Substitutions in a minibinder against a bacterial DUF2071 domain-containing protein

Target sequence: MLDQPDAIAAATRALLAAREKPDRWHVMHQRWEQLLFLHWRWDPEEIQRTLPTGLKVDTFDGSAWLAVVPFFMRGIRPRFFPSLPRISNFLEMNVRTYVRDEQGRHGVWFYSLDCNLPLAVWTARTFFHLPYQHAGMSSTHTDDGVHYTSQREGTDASDTFRYLLEPPHGHAEPGTLEFFLLERYLLFASSPRGLLCGQVHHAPYPMAKAKVESWEATPLTLAGFKHPQRPPDHIIGSPGVNVRIYPLTA

Starting minibinder: MLENFSLKERLIIAAIPAQLKVLMNSNGNDPKSVHKKVRSIYQLLALVVKGNLGEAEELLEEVLEQIEEDEEEDEEEERERERERER

Here is the predicted structure of the unmutated complex.
């Protein structure tokens, strides 16, 4: 307990350092839009047991955190690829937690990234070692907000999210829960050759309150967690950011 | 029934594995070398697809022009983000 303020300060410094634009060239451009971040507090020991060797669970307020994050992928293309709208825009819903490695780098561990474009699934698995899954997905936008539907291939359950983002109100302040949950610029992936670290660069998320009419925690169960049987402990949205992706490193 | 892809679109899709391999194997320090390898991939595929040097050359130039346009758009978006951060 004596170390918790020092641990938050150390995590905050590491997250701020990872936010800076890398002195490397990027390999891919993406735009992430209309994100809904649904978070549940979780037992840190349970999360730790799911992590590969070399990763430790990150905690805030004594809890680990699990997220379900539906959003819209727009304009995805590797550097030096021509634009091809029919394969550059798709839906994605990820399930993730927050971790640090032995070097003190803080980032994201993905349990799954559901996506409705099979080419993107194959590409991400092959070249980025990320656990993409094919899902049937659709969305509609109305004056009432976003109606977002996803069904993982091979399952019977469809997940529906209905949400409306209010105008953005600011950015997460360093040291807060929102900063801890959102301002993550590193990700980790297991490859046959060991643990890899990926880096992204984007502006801080413009945060928006989300009016959520319906949500689902079923994606957590597909990742092997019990259904929480309660609403998310934290909800926030974002209209989005433009993102540069950098090569994976050890 | 899936939508039919044009010949240009099929060329781009067919190039994805080779082009990604070039990008992922790059150390990131020589963009000219990466661009040259990417051009070579499209030259070979266009010739295979068209079977005719003139037609392959035309298809290649269409794809390369689109690549240049997209890189220019990415650079413009980067400059706009930098201006917004400075406000």
């Amino acid at each position: 307990m004596l170390d918790q303020p020092d641990a938050i300060a150390a995590a905050t410094r590491a997250l701020l350092a990872a936010r800076e634009k890398p002195d490397r060239w990027h390999v891919m451009h993406q735009r992430w839009e209309q994100l809904l971040f649904l978070h549940w507090r979780w037992d840190p020991e349970e999360i730790q047991r799911t992590l590969p060797t070399g990763l430790k669970v990150d905690t805030f307020d004594g809890s680990a955190w699990l997220a379900v994050v539906p959003f819209f992928m727009r304009g995805i293309r590797p550097r030096f690829f021509p634009s091809l709208p029919r394969i550059s825009n798709f839906l994605e819903m990820n399930v993730r937690t927050y971790v640090r490695d032995e070097q003190g780098r803080h980032g994201v561990w993905f349990y799954s990234l559901d996506c409705n474009l099979p080419l993107a699934v194959w590409t991400a698995r092959t070249f980025f070692h990320l656990p993409y899954q094919h899902a049937g997905m659709s969305s509609t936008h109305t004056d009432d907000g976003v109606h977002y539907t996803s069904q993982r291939e091979g399952t019977d359950a469809s997940d529906t999210f209905r949400y409306l983002l209010e105008p953005p109100h600011g950015h997460a302040e360093p040291g807060t829960l929102e900063f801890f949950l959102l301002e993550r610029y590193l990700l980790f992936a297991s490859s046959p050759r060991g643990l890899l670290c990926g880096q992204v660069h984007h502006a801080p998320y413009p945060m928006a309150k989300a009016k959520v009419e319906s949500w689902e925690a079923t994606p957590l169960t597909l990742a092997g967690f019990k259904h929480p049987q309660r609403p998310p402990d934290h909800i926030i949205g974002s209209p989005g950011v433009n993102v540069r992706i950098y090569p994976l490193t050890a | 029934m899936l939508e039919n892809f044009s010949l240009k679109e099929r060329l781009i899709i067919a190039a994805i594995p080779a082009q990604l391999k070039v990008l992922m194997n790059s150390n990131g320090n020589d963009p000219k070398s990466v661009h040259k390898k990417v051009r070579s991939i499209y030259q070979l595929l266009a010739l295979v697809v068209k079977g005719n040097l003139g037609e392959a050359e035309e298809l290649l130039e269409e794809v390369l022009e689109q690549i240049e346009e997209d890189e220019e758009e990415d650079e413009e978006e980067e400059r706009e983000r930098e201006r917004e951060r400075e406000r």

All structures and binding outcomes here are computer predictions, not measurements.

1. The first variant, p.Met1Leu, replaces the binder's N-terminal methionine, which has no lasting contact with the target. Predicted affinity is essentially unchanged. Leucine finds no partner either, so the starting design remains the baseline.

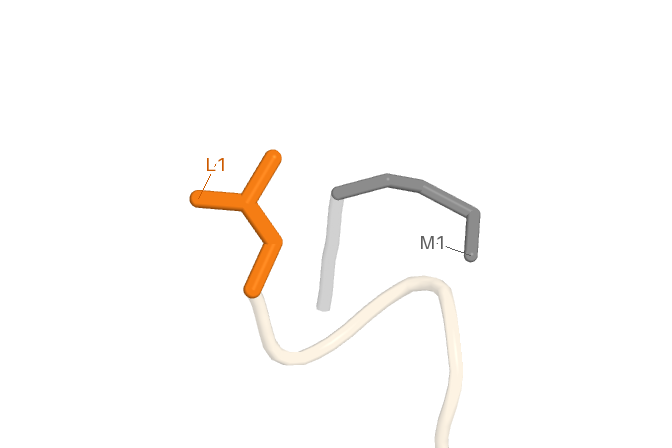
The p.Met1Leu site, with the old binder overlaid on the new pose, the old side chain gray and the new orange; target residues, blue in close-ups, are too distant to appear. Here and below, any dashes link polar atoms that lie close in one sampled model; the discussion ignores those that don't recur across predictions.

2. This variant combines p.Glu3Phe, p.Phe5Glu, p.Gln19Ile and p.Lys21Leu. Binder Glu3 is free, Phe5 lies against target Arg86, and in helix 1 Gln19 meets target Phe81 while Lys21 grazes target Phe127. Predicted binding holds level, and the baseline stays. Leu21 settles against target Phe127, but Phe3 touches nothing, Glu5 and Ile19 make only glancing contact, and the binder loses its hold on target Leu84. Gains and losses may cancel.

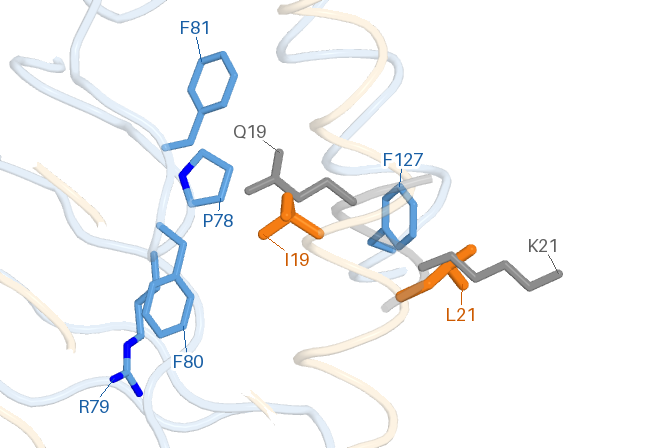
p.Gln19Ile and p.Lys21Leu with target Pro78, Arg79, Phe80, Phe81 and Phe127.

3. Next come p.Gln19Arg, at the residue touching target Phe81, and p.Tyr42Ile, at a helix 2 position with no consistent partner. The variant is a poorer predicted binder and is dropped. Its placement on the target is too uncertain for contacts to explain the loss.

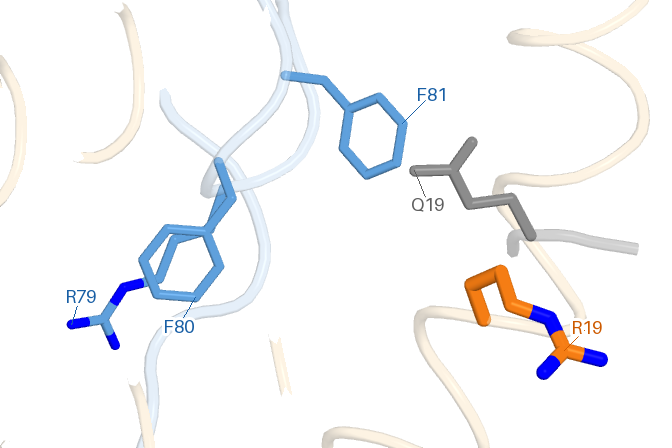
p.Gln19Arg with target Arg79, Phe80 and Phe81.

4. With p.Gln19Met and p.His35Phe, two polar binder residues that rest on target Phe81 and Phe80, respectively, become hydrophobic. Predicted affinity rises, making this the baseline. The binder shifts: Met19 contacts target Pro78 and Phe81, Phe35 meets target Trp25, and binder Val38 and Leu45 reach target Phe80 and Phe81. Nonpolar side chains plausibly suit this ring-rich surface, though the two substitutions cannot be credited separately.

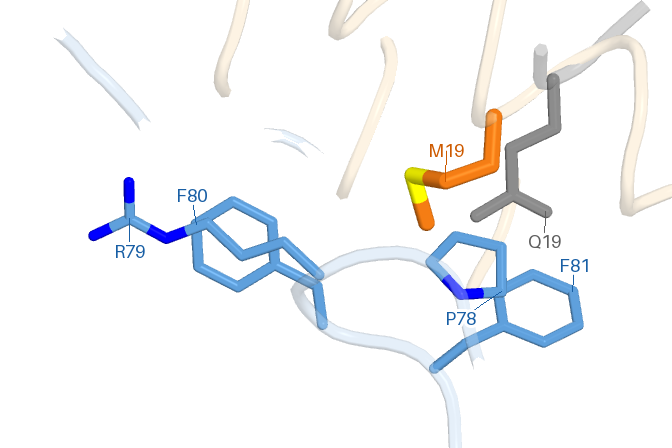
p.Gln19Met with target Pro78, Arg79, Phe80 and Phe81.

5. Here p.Met1Leu is paired with p.Ser26Gly. In the current pose, binder Met1 touches target Pro118 and Leu119, and Ser26 brushes target Trp25. There is no appreciable change in predicted binding, so neither is kept. Leu1 retains only target Pro118 and Gly26 has no partner, suggesting that the lost contacts contribute little.

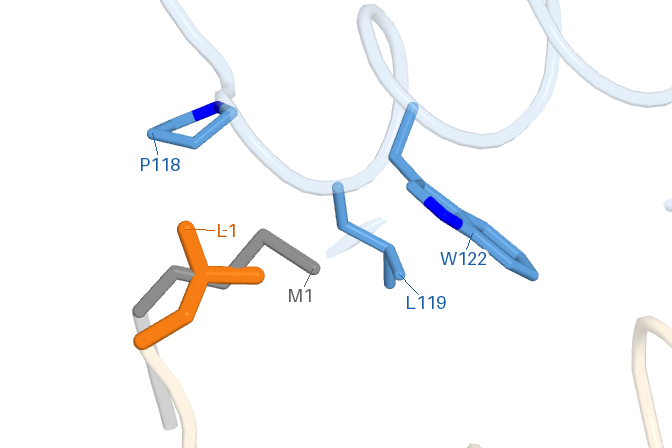
p.Met1Leu with target Pro118, Leu119 and Trp122.

6. The substitutions p.Asn4Gly and p.Phe5Tyr sit in the binder's N-terminal loop, where the Asn4 backbone hydrogen-bonds to target Arg86 and Phe5 leans on target Arg86 and Ile87. Predicted binding is stronger, and both are carried forward. Gly4 preserves the backbone bond, while Tyr5 keeps the ring's contacts and adds a hydrogen bond to the target Arg86 backbone. That bond may help, as may glycine's flexibility.

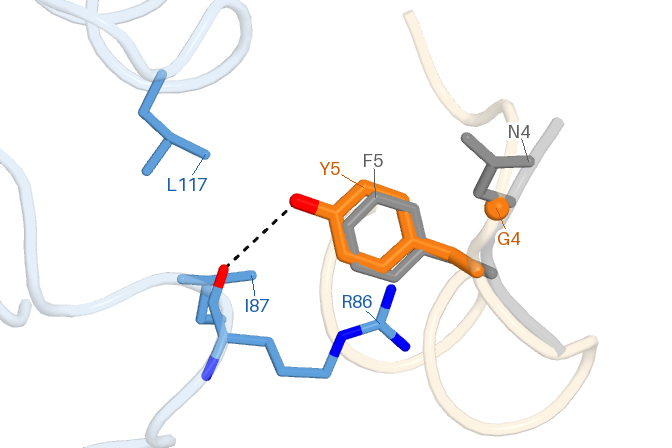
p.Phe5Tyr and p.Asn4Gly with target Arg86, Ile87 and Leu117.

7. Now p.Met1Leu accompanies p.Leu23Asn. Binder Met1 lies on target Pro118, Leu119 and Trp122, and Leu23, in helix 1, on target Val27, Arg79 and Phe80. This is a better predicted binder and becomes the baseline. Leu1 keeps the same partners, whereas Asn23 gives up target Phe80 and hydrogen-bonds to both the backbone and side chain of target Arg79. Since Leu1 made no evident difference earlier, the asparagine's amide is the likelier source of the gain.

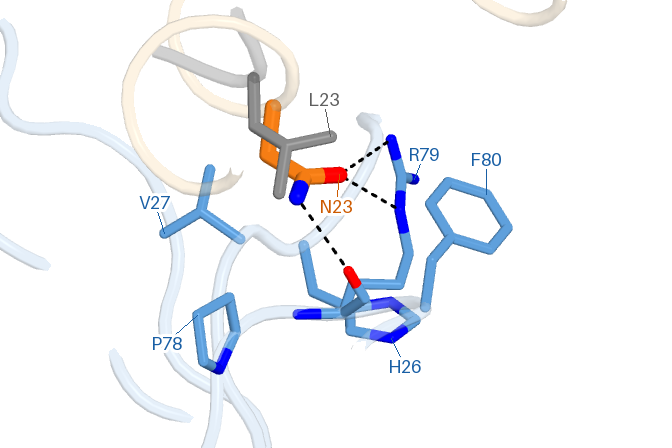
p.Leu23Asn with target His26, Val27, Pro78, Arg79 and Phe80.

8. On its own, p.Leu45Tyr enlarges a helix 2 residue that sits against target Phe81 and Pro82. Predicted affinity falls, and leucine stays. Tyr45 touches target Pro82 but loses Phe81, perhaps because a rigid ring cannot fit where the branched side chain does.

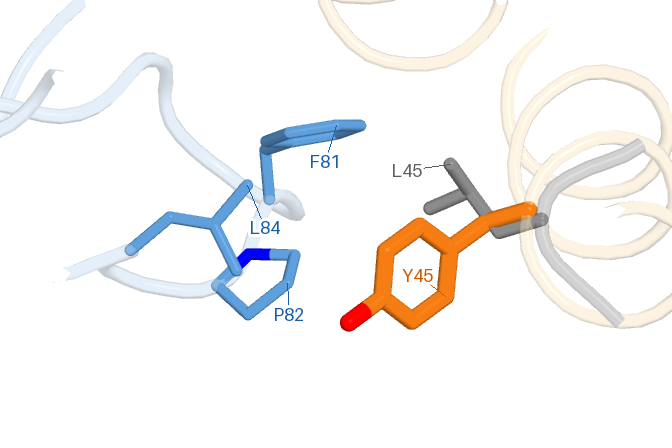
p.Leu45Tyr with target Phe81, Pro82 and Leu84.

9. Another single substitution, p.Tyr42Gln, replaces a binder tyrosine that by now rests on target Phe80 and hydrogen-bonds to its backbone. Predicted binding strengthens, giving a new baseline. Gln42 keeps the bond without the ring contact, and binder Asn23 and Ser26 gain hydrogen bonds to target Trp25. The slimmer side chain may let neighboring parts of the interface seat better.

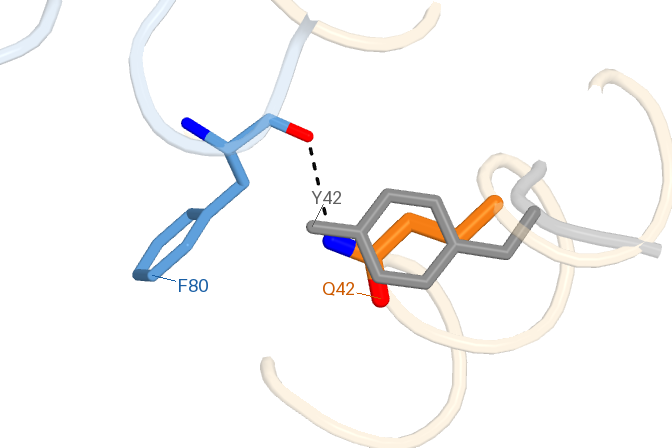
p.Tyr42Gln with target Phe80.

10. The pair p.Ala15Gln and p.Phe35Val alters binder residues facing target Phe81 (Ala15) and target Trp25 and Phe80 (Phe35). Predicted binding is weaker, so the baseline stands. Gln15 still touches target Phe81, but Val35 reaches neither of its predecessor's partners. Losing that aromatic contact is a plausible cause, although the glutamine could also cost something.

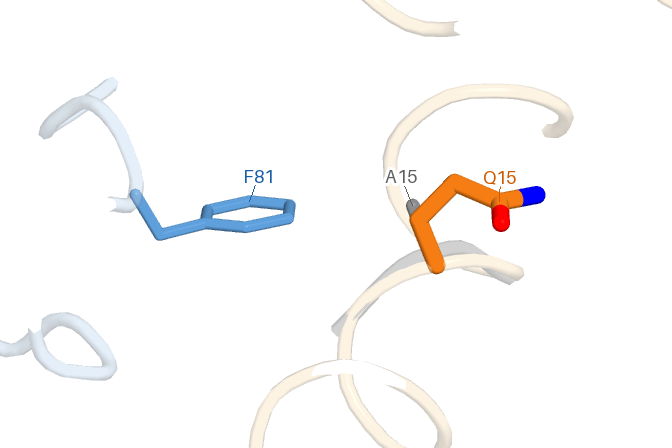
p.Ala15Gln with target Phe81.

11. In helix 1, p.Met19Glu changes the residue nestled among target Pro78, Phe80 and Phe81, and p.Lys21Ile the one beside target Phe127. Predicted affinity falls sharply, and the variant is discarded. Both newcomers keep those partners, and Glu19 even hydrogen-bonds to the target Phe80 backbone. However, binder Asn23 loses its bonds to target Trp25 and the Arg79 backbone, and Ser26 its bond to Trp25. Burying a carboxylate among nonpolar rings is probably costly, though Ile21 may share the blame.

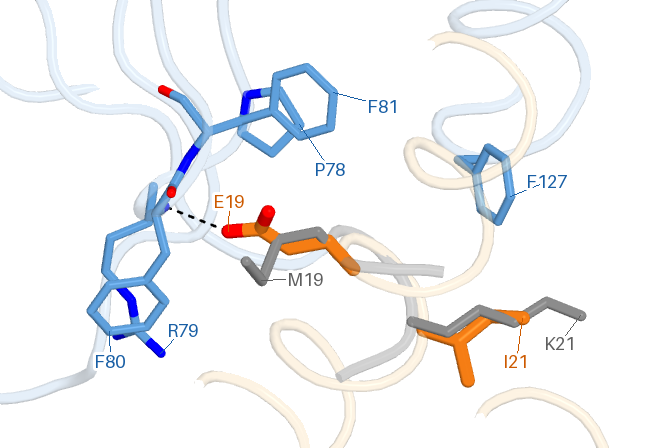
p.Met19Glu and p.Lys21Ile with target Pro78, Arg79, Phe80, Phe81 and Phe127.

12. Helix 1 next takes p.Ile12Met, p.Ile16Phe, p.Lys21Arg and p.Ser26Ala. Binder Ile12 touches target Phe81 and Leu84, Ile16 touches target Phe81, Lys21 meets target Phe127, and Ser26 hydrogen-bonds to target Trp25. The result is a better predicted binder, and all four join the baseline. Phe16 spreads across target Met28, Ile76, Arg77, Pro78, Phe81 and Ile87, while Met12, Arg21 and Ala26 stay on target Leu84, Phe127 and Trp25, respectively. The ring appears to fill a largely hydrophobic hollow, but its effect is not isolated.

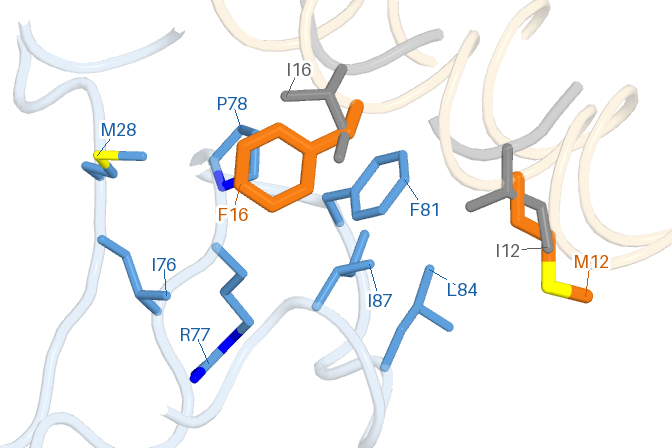
p.Ile16Phe and p.Ile12Met with target Met28, Ile76, Arg77, Pro78, Phe81, Leu84 and Ile87.

13. With p.Leu20Phe and p.Val38Arg, both side chains grow. Binder Leu20 contacts target Val27, Met28, Pro78 and Phe127, and Val38 contacts target Phe80. Predicted binding is much weaker, and neither is retained. Phe20 reaches target Thr123 and Phe128, but binder Phe16 loses target Met28, Pro17 loses target Phe127, and Asn23 loses its bond to target Trp25. The ring may crowd its neighbors, or Arg38 may place an unwelcome charge against target Phe80.

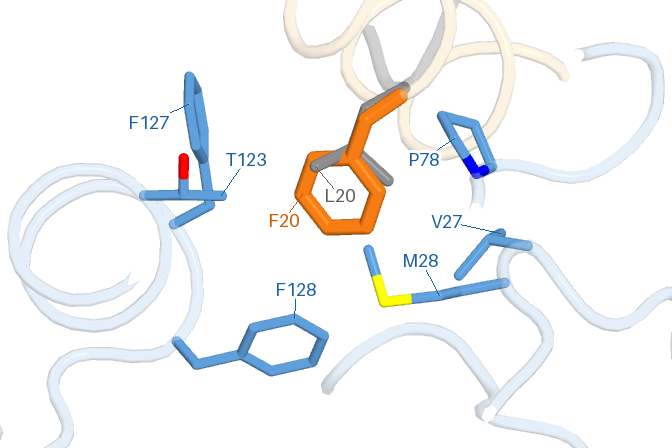
p.Leu20Phe with target Val27, Met28, Pro78, Thr123, Phe127 and Phe128.

14. This variant joins p.Leu45Tyr, at the helix 2 contact with target Phe81 and Pro82, to p.Val49Lys, at a position with no target partner. Predicted affinity drops, leaving the baseline in place. Lys49 makes no contact and Tyr45 again loses target Phe81. As in variant 8, the tyrosine could account for the decline.

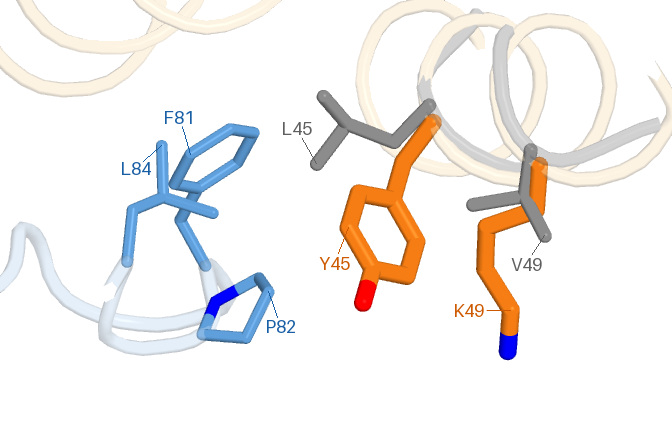
p.Leu45Tyr and p.Val49Lys with target Phe81, Pro82 and Leu84.

15. Two binder aromatics are replaced in p.Tyr5Lys and p.Phe35Ser. Tyr5 engages target Arg86 and Ile87, and Phe35 target Trp25 and Phe80. This is a poorer predicted binder and is set aside. Neither replacement holds on to the target. The result echoes variant 10 at position 35, and Lys5 might also be repelled by target Arg86.

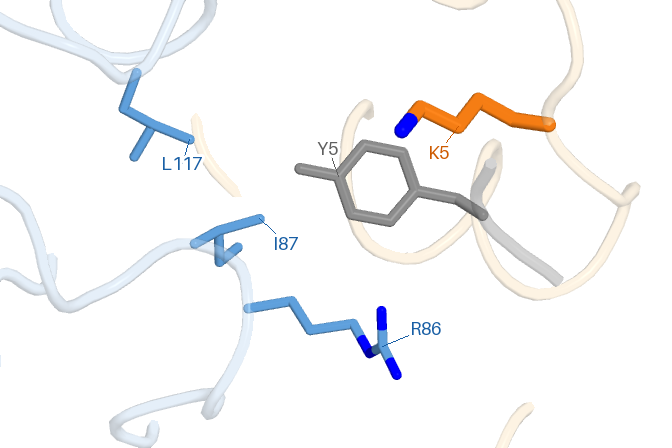
p.Tyr5Lys with target Arg86, Ile87 and Leu117.

16. Here p.Pro17Leu, p.Leu20Ile, p.Asn27Thr and p.Glu68Lys arrive together. Binder Pro17 touches target Trp122 and Phe127, Leu20 touches target Val27, Met28, Pro78 and Phe127, and Asn27 and Glu68 have no regular partners. Predicted affinity rises, and the variant becomes the baseline. Leu17 rests on target Trp122, Ile20 keeps its predecessor's partners except Val27, Thr27 skims target Trp25, and Lys68 stays unengaged. The contacts offer no clear explanation, though removing a proline may steady helix 1.

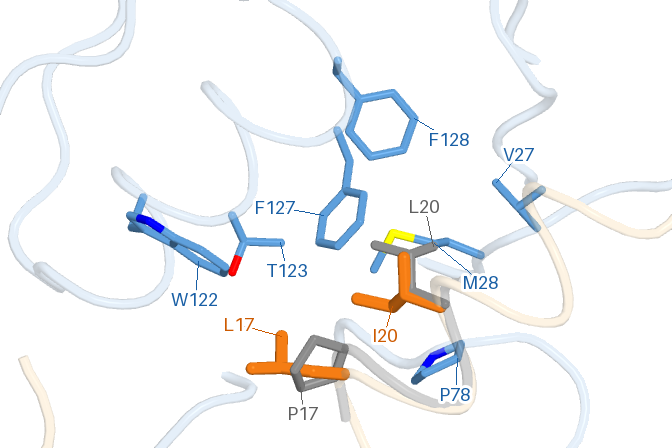
p.Leu20Ile and p.Pro17Leu with target Val27, Met28, Pro78, Trp122, Thr123, Phe127 and Phe128.

17. The lone substitution p.Leu17Asp puts a charge where the binder meets target Trp122. Predicted binding stays about the same, and leucine is kept. Asp17 touches target Phe127 instead, while binder Leu2 and Tyr5 pick up target Leu119. The leucine's contact with the tryptophan seems dispensable.

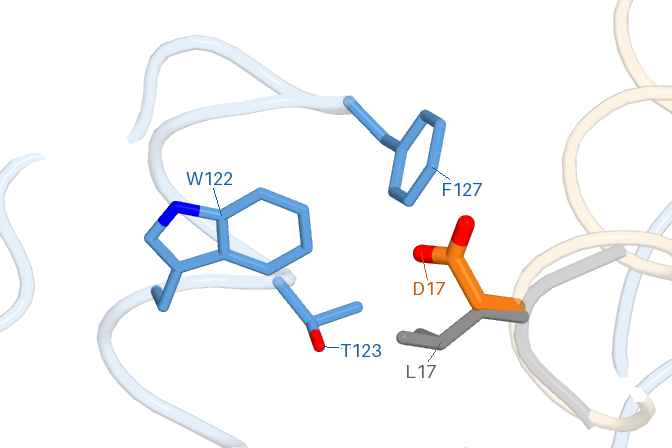
p.Leu17Asp with target Trp122, Thr123 and Phe127.

18. In p.Ile13Val and p.Glu78Ile, the old binder residues are an isoleucine against target Ile87 and Leu119 and a helix 3 glutamate in marginal contact with target Arg193. Predicted affinity holds steady, so the baseline is unchanged. Val13 keeps both partners and Ile78 has none, suggesting that a slightly smaller hydrophobe suffices at 13 and that the glutamate adds little.

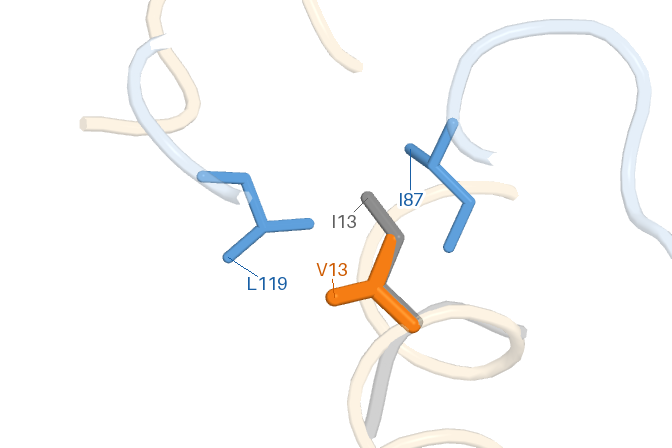
p.Ile13Val with target Ile87 and Leu119.

The best design overall is variant 16, a far better predicted binder than the starting sequence.

Final minibinder: LLEGYSLKERLMIAAFLAMIRVNMNATGNDPKSVFKKVRSIQQLLALVVKGNLGEAEELLEEVLEQIKEDEEEDEEEERERERERER

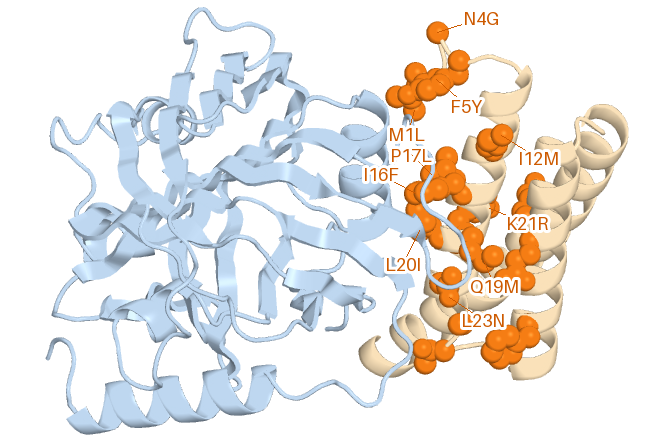
The whole final complex, with the target pale blue, the binder pale orange and side chains that differ from the start as orange spheres.

The predictions favor a mostly hydrophobic binder face around target Pro78, Phe80 and Phe81. In binder helix 1, that means phenylalanine at 16, methionine at 19 and a medium aliphatic residue at 20, the last also reaching target Phe127. In helix 2, they favor phenylalanine at 35 against target Trp25 and Phe80, valine at 38 and leucine at 45. Several of these preferences come from combined substitutions and remain inferences.

Polar groups are favored where they meet a hydrogen-bonding partner: binder Asn23 with target Trp25 and Arg79, and Gln42 with the target Phe80 backbone. Toward the binder's N-terminus, Gly4, Tyr5 and a salt bridge from Glu9 engage target Arg86, while positions 1, 13 and 17 tolerate the alternatives tried.

The clearest thing to avoid is tyrosine at binder position 45. Charges at 19 or 38, phenylalanine at 20 and small residues at 35 also appear only in variants with weaker predicted binding, though always alongside another substitution.